User: My target is a DUF4864 domain-containing protein from bacteria: MNSPDQTQNSPAESASPNPKLKPDEVIGLQLEALQKNDIPAPNSGIRTAFRFASPENRAATGPIERFIQLVKNPLYRPLLNHKSVKRAPIVVEDDVAQQRVTVTSADGEQIDYKFTMSKQNGGEYKDCWMTDGVERVSDEERQKELQRIASNNGHTAHQ

My starting design is a 64-residue minibinder: MKILKPFGYFYASPDVPVPEAPDIDDFDEDELLFAVEYENEDGNTVTVFFFNKDDEVYKYIEEE

Co-folded model of the target and the binder:
């Protein structure tokens, strides 16, 4: 009885930094928002991502109008309105977390990005996990990382 | 390669396959997207600048 028939505004569209959000949840909210970048309004997804940018990162990439243009460049445009995303296990060490994701763009290209998150140790967002950066990963760097993970997890050299 | 400092929310691995710019003077300040500092194999700091000119991204590599 409590299931409205419309897709509700996703938590990503209204989400803001919160100490109860884990870093993988923050990444997920941003990816969900970017997947529907212009719902409910133009660039809503990018605006959500900017809300989760750490204070230092936000100071470097803002104001929001500049941040929007930075995301819309050819290297990062595939994040906008992507078809799907596959997320590797998140790695958390102390107050830093990293997660590799593979985006299938609206055009069908597969691109790897790596989110780096940190838990804020003070200020307005104390104890909130926020985004320090999103790296566009080259295919070569992706292959090196996959080799490193396989060696650590299996204790077996690949050939 | 060890990323030392991104200059923004978005950056790219130095190895991303975009054309290299031979001359930084080919670009205006407002064409700069972001940069990344990393430590090369010799332990030196290297900065890669990424520019967006006419909807095409270029990189410029500056060694210290």
């Amino acid at each position: 009885m409590n299931s409205p028939d419309q897709t509700q505004n996703s938590p990503a569209e209204s989400a803001s930094p919160n100490p109860k959000l884990k870093p993988d949840e923050v990444i997920g909210l941003q990816l969900e928002a970017l997947q529907k970048n212009d719902i409910p309004a133009p660039n809503s997804g990018i605006r959500t991502a900017f809300r989760f940018a750490s204070p230092e990162n936000r100071a470097a990439t803002g104001p929001i109008e500049r941040f929007i243009q930075l995301v819309k460049n050819p290297l990062y445009r595939p994040l906008l309105n992507h078809k799907s995303v596959k997320r590797a296990p998140i790695v958390v060490e102390d107050d830093v977390a990293q997660q590799r994701v593979t985006v299938t763009s609206a055009d069908g290209e597969q691109i790897d990005y790596k989110f780096t998150m940190s838990k804020q140790n003070g200020g307005e967002y104390k104890d909130c996990w926020m985004t320090d950066g999103v790296e566009r990963v080259s295919d070569e760097e992706r292959q090196k990382e996959l080799q490193r993970i396989a060696s650590n997890n299996g204790h077996t050299a690949h050939q | 390669m060890k990323i030392l400092k991104p200059f923004g929310y978005f950056y790219a691995s130095p190895d991303v396959p975009v054309p290299e710019a031979p001359d930084i003077d080919d670009f205006d300040e407002d064409e700069l997207l972001f940069a990344v500092e990393y430590e090369n194999e010799d332990g030196n700091t290297v900065t890669v600048f990424f520019f967006n000119k006419d909807d095409e991204v270029y990189k410029y590599i500056e060694e210290e």

How does it sit on the target?

Reply: Every structure and outcome here is computed rather than measured. The binder's segment from Y9 to S13 runs alongside a target strand, making backbone hydrogen bonds with its V134 and R136. Binder Y9 and F10 rest against a largely nonpolar surface around target F67. Binder L33, F34 and V57 cover the target's N73 to Y76 loop, and binder D55 forms a salt bridge with target R77.

User: Binder V18 grazes target L75, and binder F34 rests on target Y76. Gain, loss or no change from V18I with F34Y?

Reply: A predicted loss, so the starting design stays. The variant cannot be placed reliably on the target, which leaves no contacts to interpret, and neither substitution can be blamed alone.

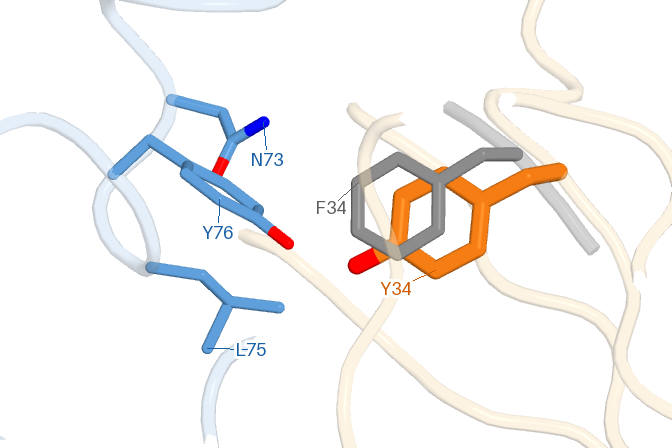
F34Y near target N73, L75 and Y76, with the old side chain gray, the new one orange and target residues blue. Dashes in these pictures mark polar contacts in a single prediction; the text goes by what most predictions agree on, which may be fewer bonds.

User: Binder S13 bonds to the backbone of target R136, while binder N52 brushes target N73 and P74. Does S13R with N52W help or hurt?

Reply: Neither, in the prediction, so the pair is dropped. R13 keeps the backbone bond and adds a salt bridge to target E135, and W52 lies against target K72, N73 and P74. The added contacts bring no evident net benefit.

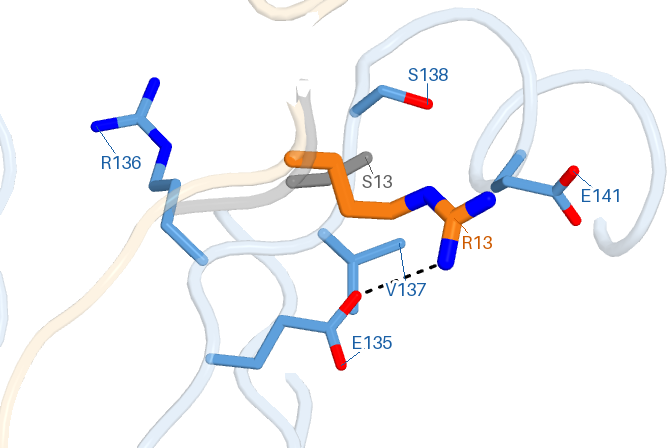
S13R beside target E135, R136, S138 and E141.

User: Binder Y9, in a loop, touches target A53, N57, T61, F67, T131 and V134. Its strand neighbor F10 touches target F67, V71, Y76 and V134. What's the effect of Y9M with F10I?

Reply: Strongly positive, as modelled, making this the best design so far. M9 keeps much of the packing and adds a hydrogen bond from its backbone to target T61. Binder I10 and L33 both now reach target L70. Slimmer nonpolar side chains may fit this surface better than rings, though the credit belongs to the pair.

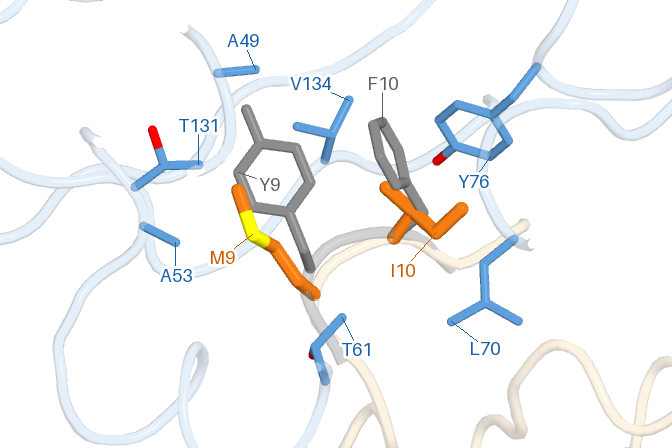
Y9M and F10I among target A53, T61, L70, Y76, T131 and V134.

User: Binder L33 sits on a strand against target L70 and N73. Is L33Q a good idea or a bad one?

Reply: A bad one; predicted binding drops. Q33 still touches target L70 and hydrogen-bonds to N73, but binder I10 loses its contact with that leucine. The new bond probably cannot repay putting a polar group beside a nonpolar patch.

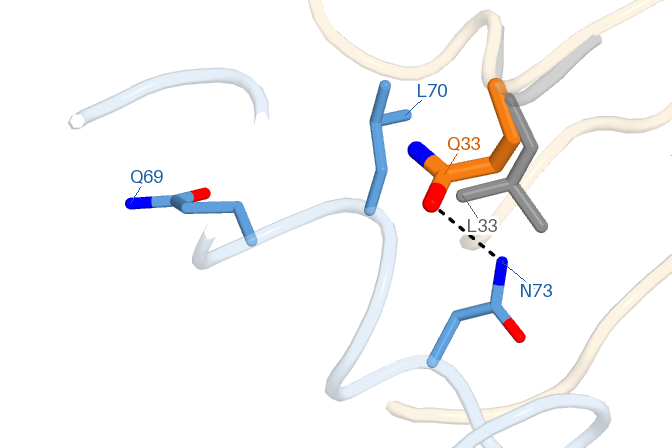
L33Q beside target Q69, L70 and N73.

User: Binder A12, in the pairing strand, lies against target R136. Gain, loss or no change from A12S?

Reply: A large computed loss. S12 only skims target R136 and nearby residues, and binder I10 loses target F67. A hydroxyl may be costly where it sheds water without finding a partner.

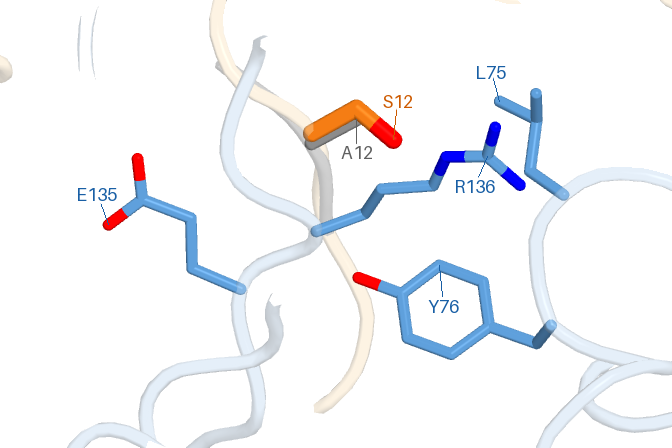
A12S among target L75, Y76, E135 and R136.

User: Binder E56, on a strand, just reaches target P74. Does E56K help or hurt?

Reply: It helps predicted binding and is carried forward. K56 touches that proline just as lightly, so direct contacts don't explain the gain. Reducing the binder's considerable negative charge is one possible reason.

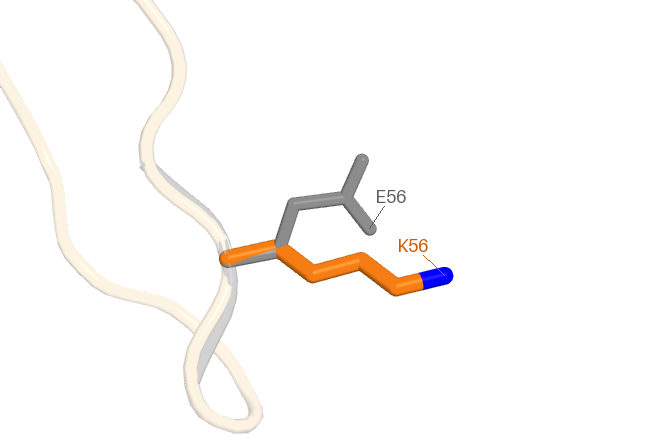
E56K, with no target residue close enough to draw.

User: Binder F7 has no stable target contact. What does F7D do to binding?

Reply: The modelled effect is strongly negative. D7 grazes target A60, while binder I3, I10 and Y11 each lose some packing. The ring may support the binder's own structure just ahead of the binding segment.

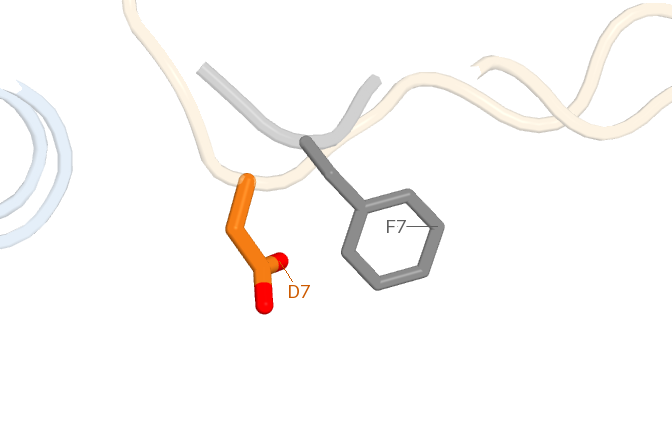
F7D, shown without target residues.

User: Binder T45, on a strand, also lacks a lasting target contact. T45I: good idea or bad?

Reply: Neither, really. Predicted binding holds steady, and I45 doesn't engage the target either. T45 stays.

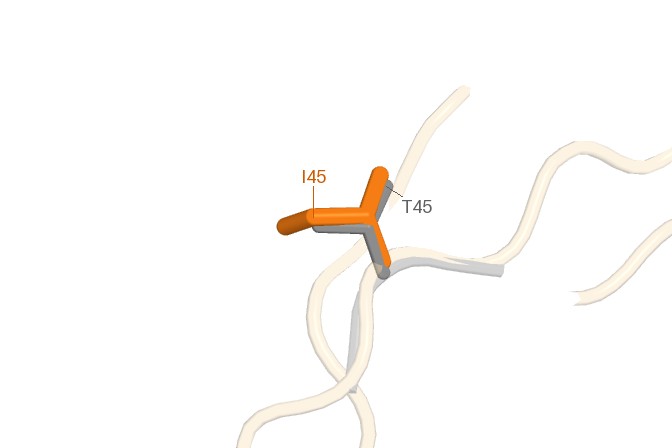
T45I, with no target residue in drawing range.

User: Binder G8, in a loop, has no regular target partner. Gain, loss or no change from G8S together with T45I?

Reply: A large predicted loss. Neither new side chain engages the target, yet binder I3 loses target E135 and binder Y11 loses target G133. Since T45I alone is neutral, suspicion falls on G8S or the combination.

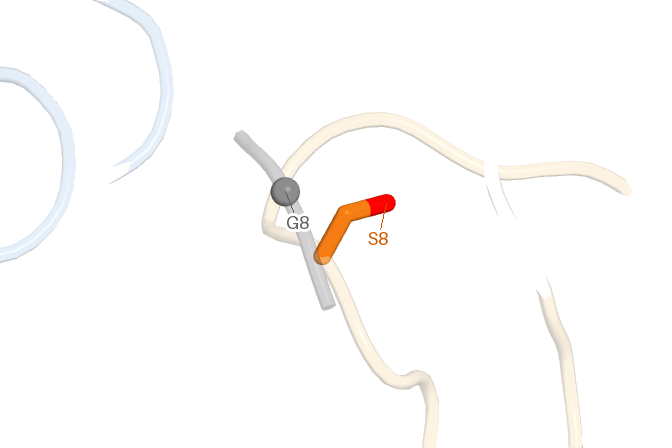
G8S, with no target residue near enough to show.

User: Does G8S alone help or hurt?

Reply: It hurts predicted binding, though less than the pair does. S8 brushes target T61, and binder I3 again loses target E135. Glycine may allow a backbone bend that leads into the binding segment, so the position could matter without touching the target.

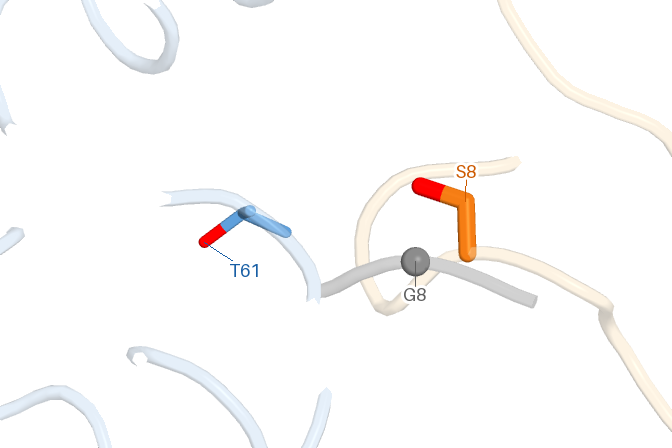
G8S beside target T61.

User: Binder N52, on a strand, lightly touches target K72, N73 and P74. What's the effect of N52V?

Reply: Sharply negative, by the prediction. V52 retains only a glancing contact with target P74. Such faint contacts hardly explain so large a drop; asparagine may help shape the adjoining binder turn.

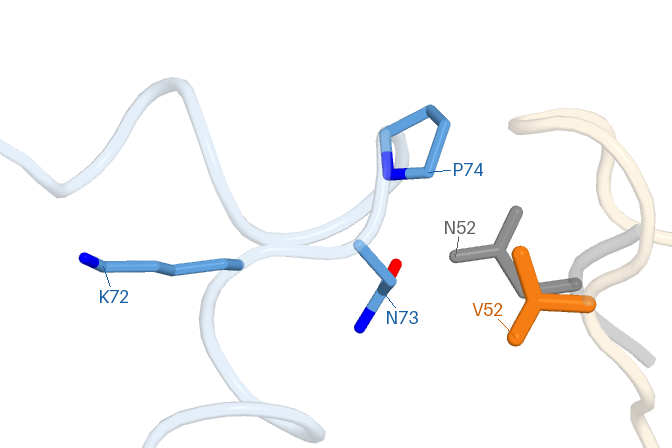
N52V near target K72, N73 and P74.

User: Binder V57 rests on target P74 and L75. Is V57E a good or bad idea?

Reply: Bad; computed binding falls steeply. No trustworthy pose emerges, so the reason is uncertain, but a charged carboxylate would probably be a poor match for those nonpolar side chains.

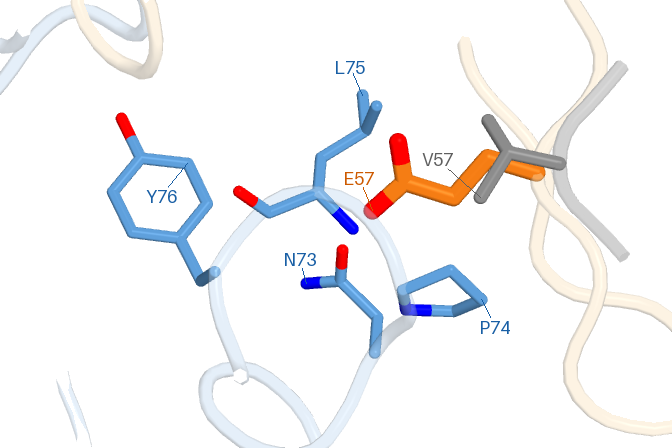
V57E laid onto the earlier design's pose, near target N73, P74, L75 and Y76.

User: Binder E20 sits in a loop without a persistent target contact. Gain, loss or no change from E20V combined with N52V?

Reply: A predicted loss. V20 finds no steady partner, V52 again grazes target P74, and binder F50 picks up target L75. The drop is milder than with N52V alone, so E20V may compensate indirectly, but neither is kept.

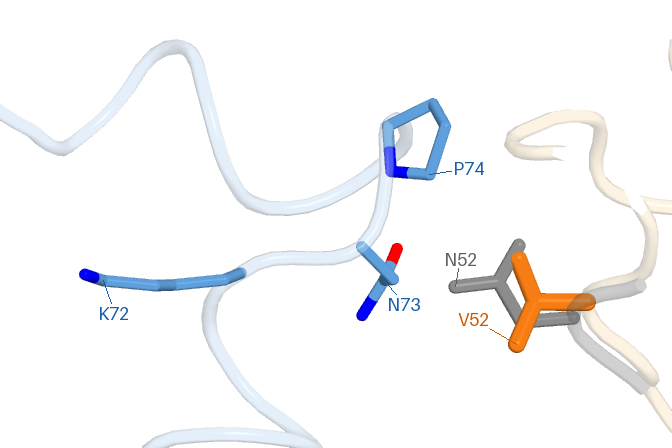
N52V beside target K72, N73 and P74.

User: In the best design so far, M9 touches target A53, N57, F67 and T131, and binder I10 touches target L70, V71 and Y76. Does M9F with I10F help or hurt?

Reply: It hurts badly in the model. F9 shifts toward target E56, A60 and D132, leaving A53 and F67, while binder F10 meets target F67 but misses V71. As in the starting design, a pair of rings seems to fit less well than methionine and isoleucine.

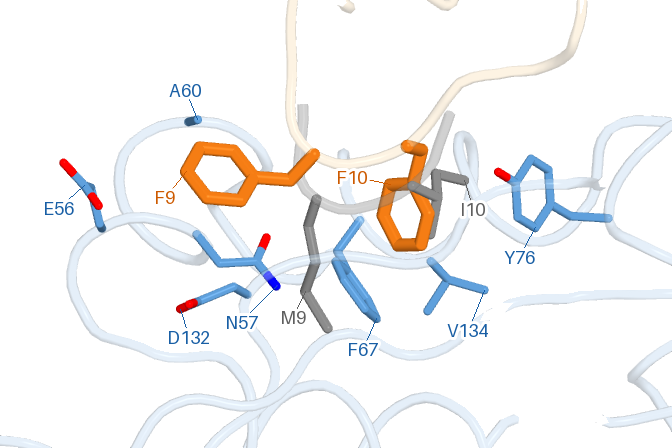
M9F and I10F among target E56, N57, A60, F67, Y76 and D132.

User: Binder V46, on a strand, makes no sustained target contact. What's the effect of V46A?

Reply: Positive, as predicted, and it joins the best design so far. A46 doesn't engage the target either, so the contacts offer no explanation. A smaller side chain might let the binder's sheet settle differently.

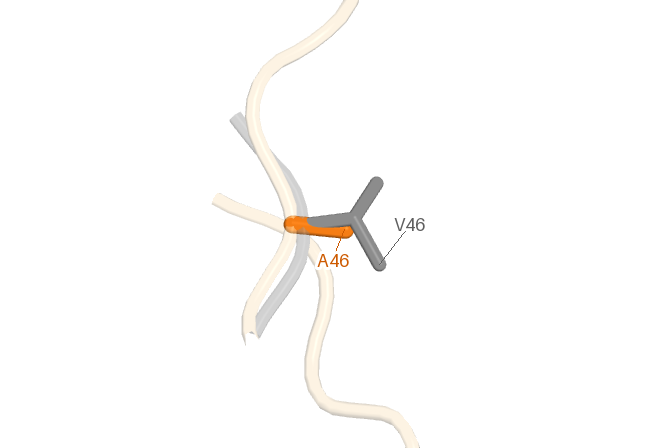
V46A, with no target residue close enough to draw.

User: Binder M9 lies against target A53, F67 and T131, and binder Y11 against target G133, V134 and E135. M9S with Y11R: good idea or bad?

Reply: Bad; expected binding drops sharply. S9 hydrogen-bonds to target N57 and the backbone of D132, and R11 forms a salt bridge with target E135. The strands stay paired, but much of the packing goes, and the new polar bonds apparently cannot replace it. Either substitution could be responsible.

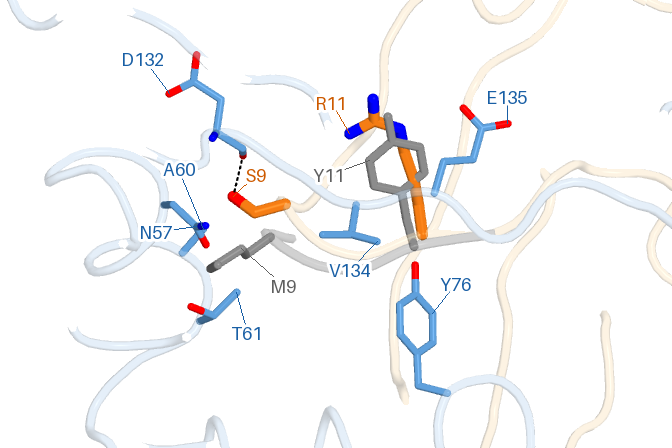
M9S and Y11R near target N57, T61, Y76, D132, V134 and E135.

User: Binder S13 pairs its backbone with target R136. Gain, loss or no change from S13G?

Reply: A modelled loss. G13 gives up that bond, and binder I10 loses target F67 and V71. Glycine's flexibility probably frays the end of the pairing, which both serine and arginine maintain.

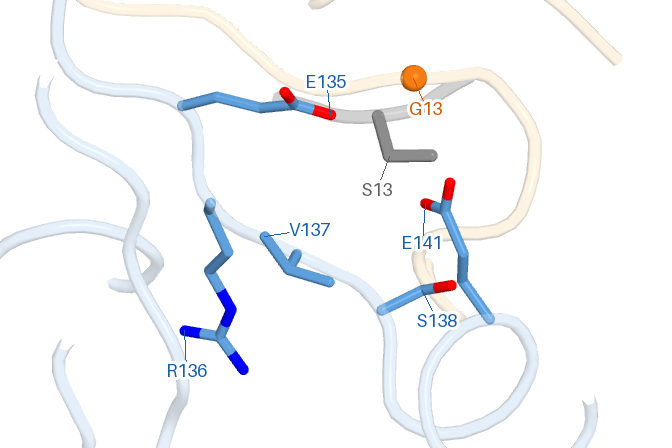
S13G beside target E135, R136, V137 and S138.

User: Binder M9 covers target A53, F67 and T131, and binder L33 meets target L70 and N73. Does M9S with L33V help or hurt?

Reply: It greatly hurts predicted binding. V33 keeps the same partners, whereas S9 again trades methionine's packing for a hydrogen bond to target N57. That points toward M9S, although no variant isolates it.

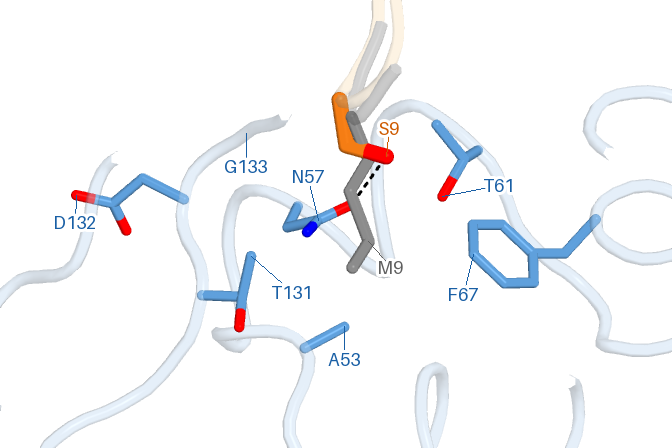
M9S among target A53, N57, T61, F67 and T131.

User: Binder A12 still rests on target R136. What's the effect of A12G?

Reply: Strongly negative, in the prediction. G12 only skims target Y76 and R136, and binder M9 loses its backbone bond to target T61. With serine also disfavored, alanine seems to offer both a small nonpolar contact and a steadier strand than glycine.

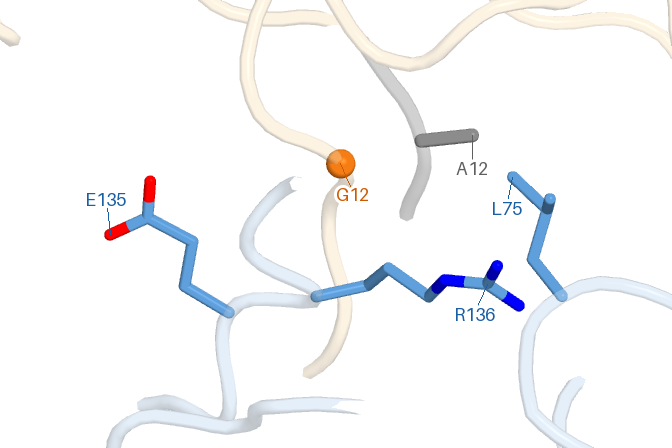
A12G near target L75, E135 and R136.

User: Which design comes out best overall?

Reply: The one carrying Y9M, F10I, V46A and E56K: MKILKPFGMIYASPDVPVPEAPDIDDFDEDELLFAVEYENEDGNTATVFFFNKDDKVYKYIEEE

It is predicted to bind far better than the starting design, with a confidently modelled interface.

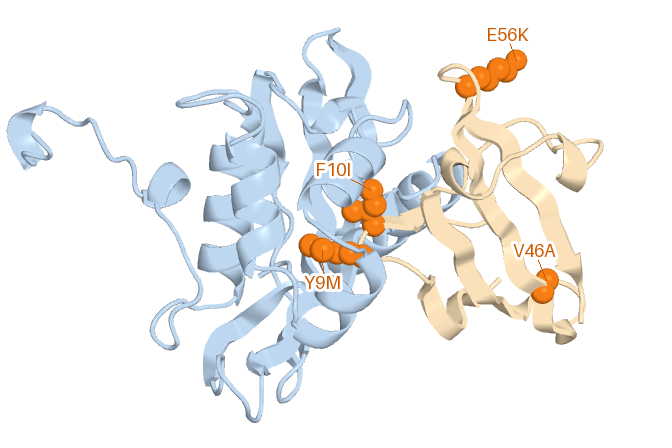
The final complex, with the target pale blue, the binder pale orange and side chains that differ from the start as orange spheres.

User: What does this target want from a binder?

Reply: The predictions favor a binder strand whose backbone pairs with target V134 and R136, supported by nonpolar packing. On the binder, that means flexible M9 and branched I10 around target F67, aromatic Y11 along the target strand, and small A12, flanked by G8 and S13. Hydrophobic binder L33, F34 and V57 cover target L70 and the N73 to Y76 loop, while acidic binder D55 meets target R77. Binder A46, N52 and K56 are also favored, for reasons the contacts leave open.

The predictions argue against paired aromatic rings at binder positions 9 and 10, glycine at 12 or 13, serine at 8, and polar or charged replacements at 7, 12, 33, 57 and probably 9. Extra hydrogen bonds and salt bridges appear to be a poor trade whenever they cost nonpolar packing.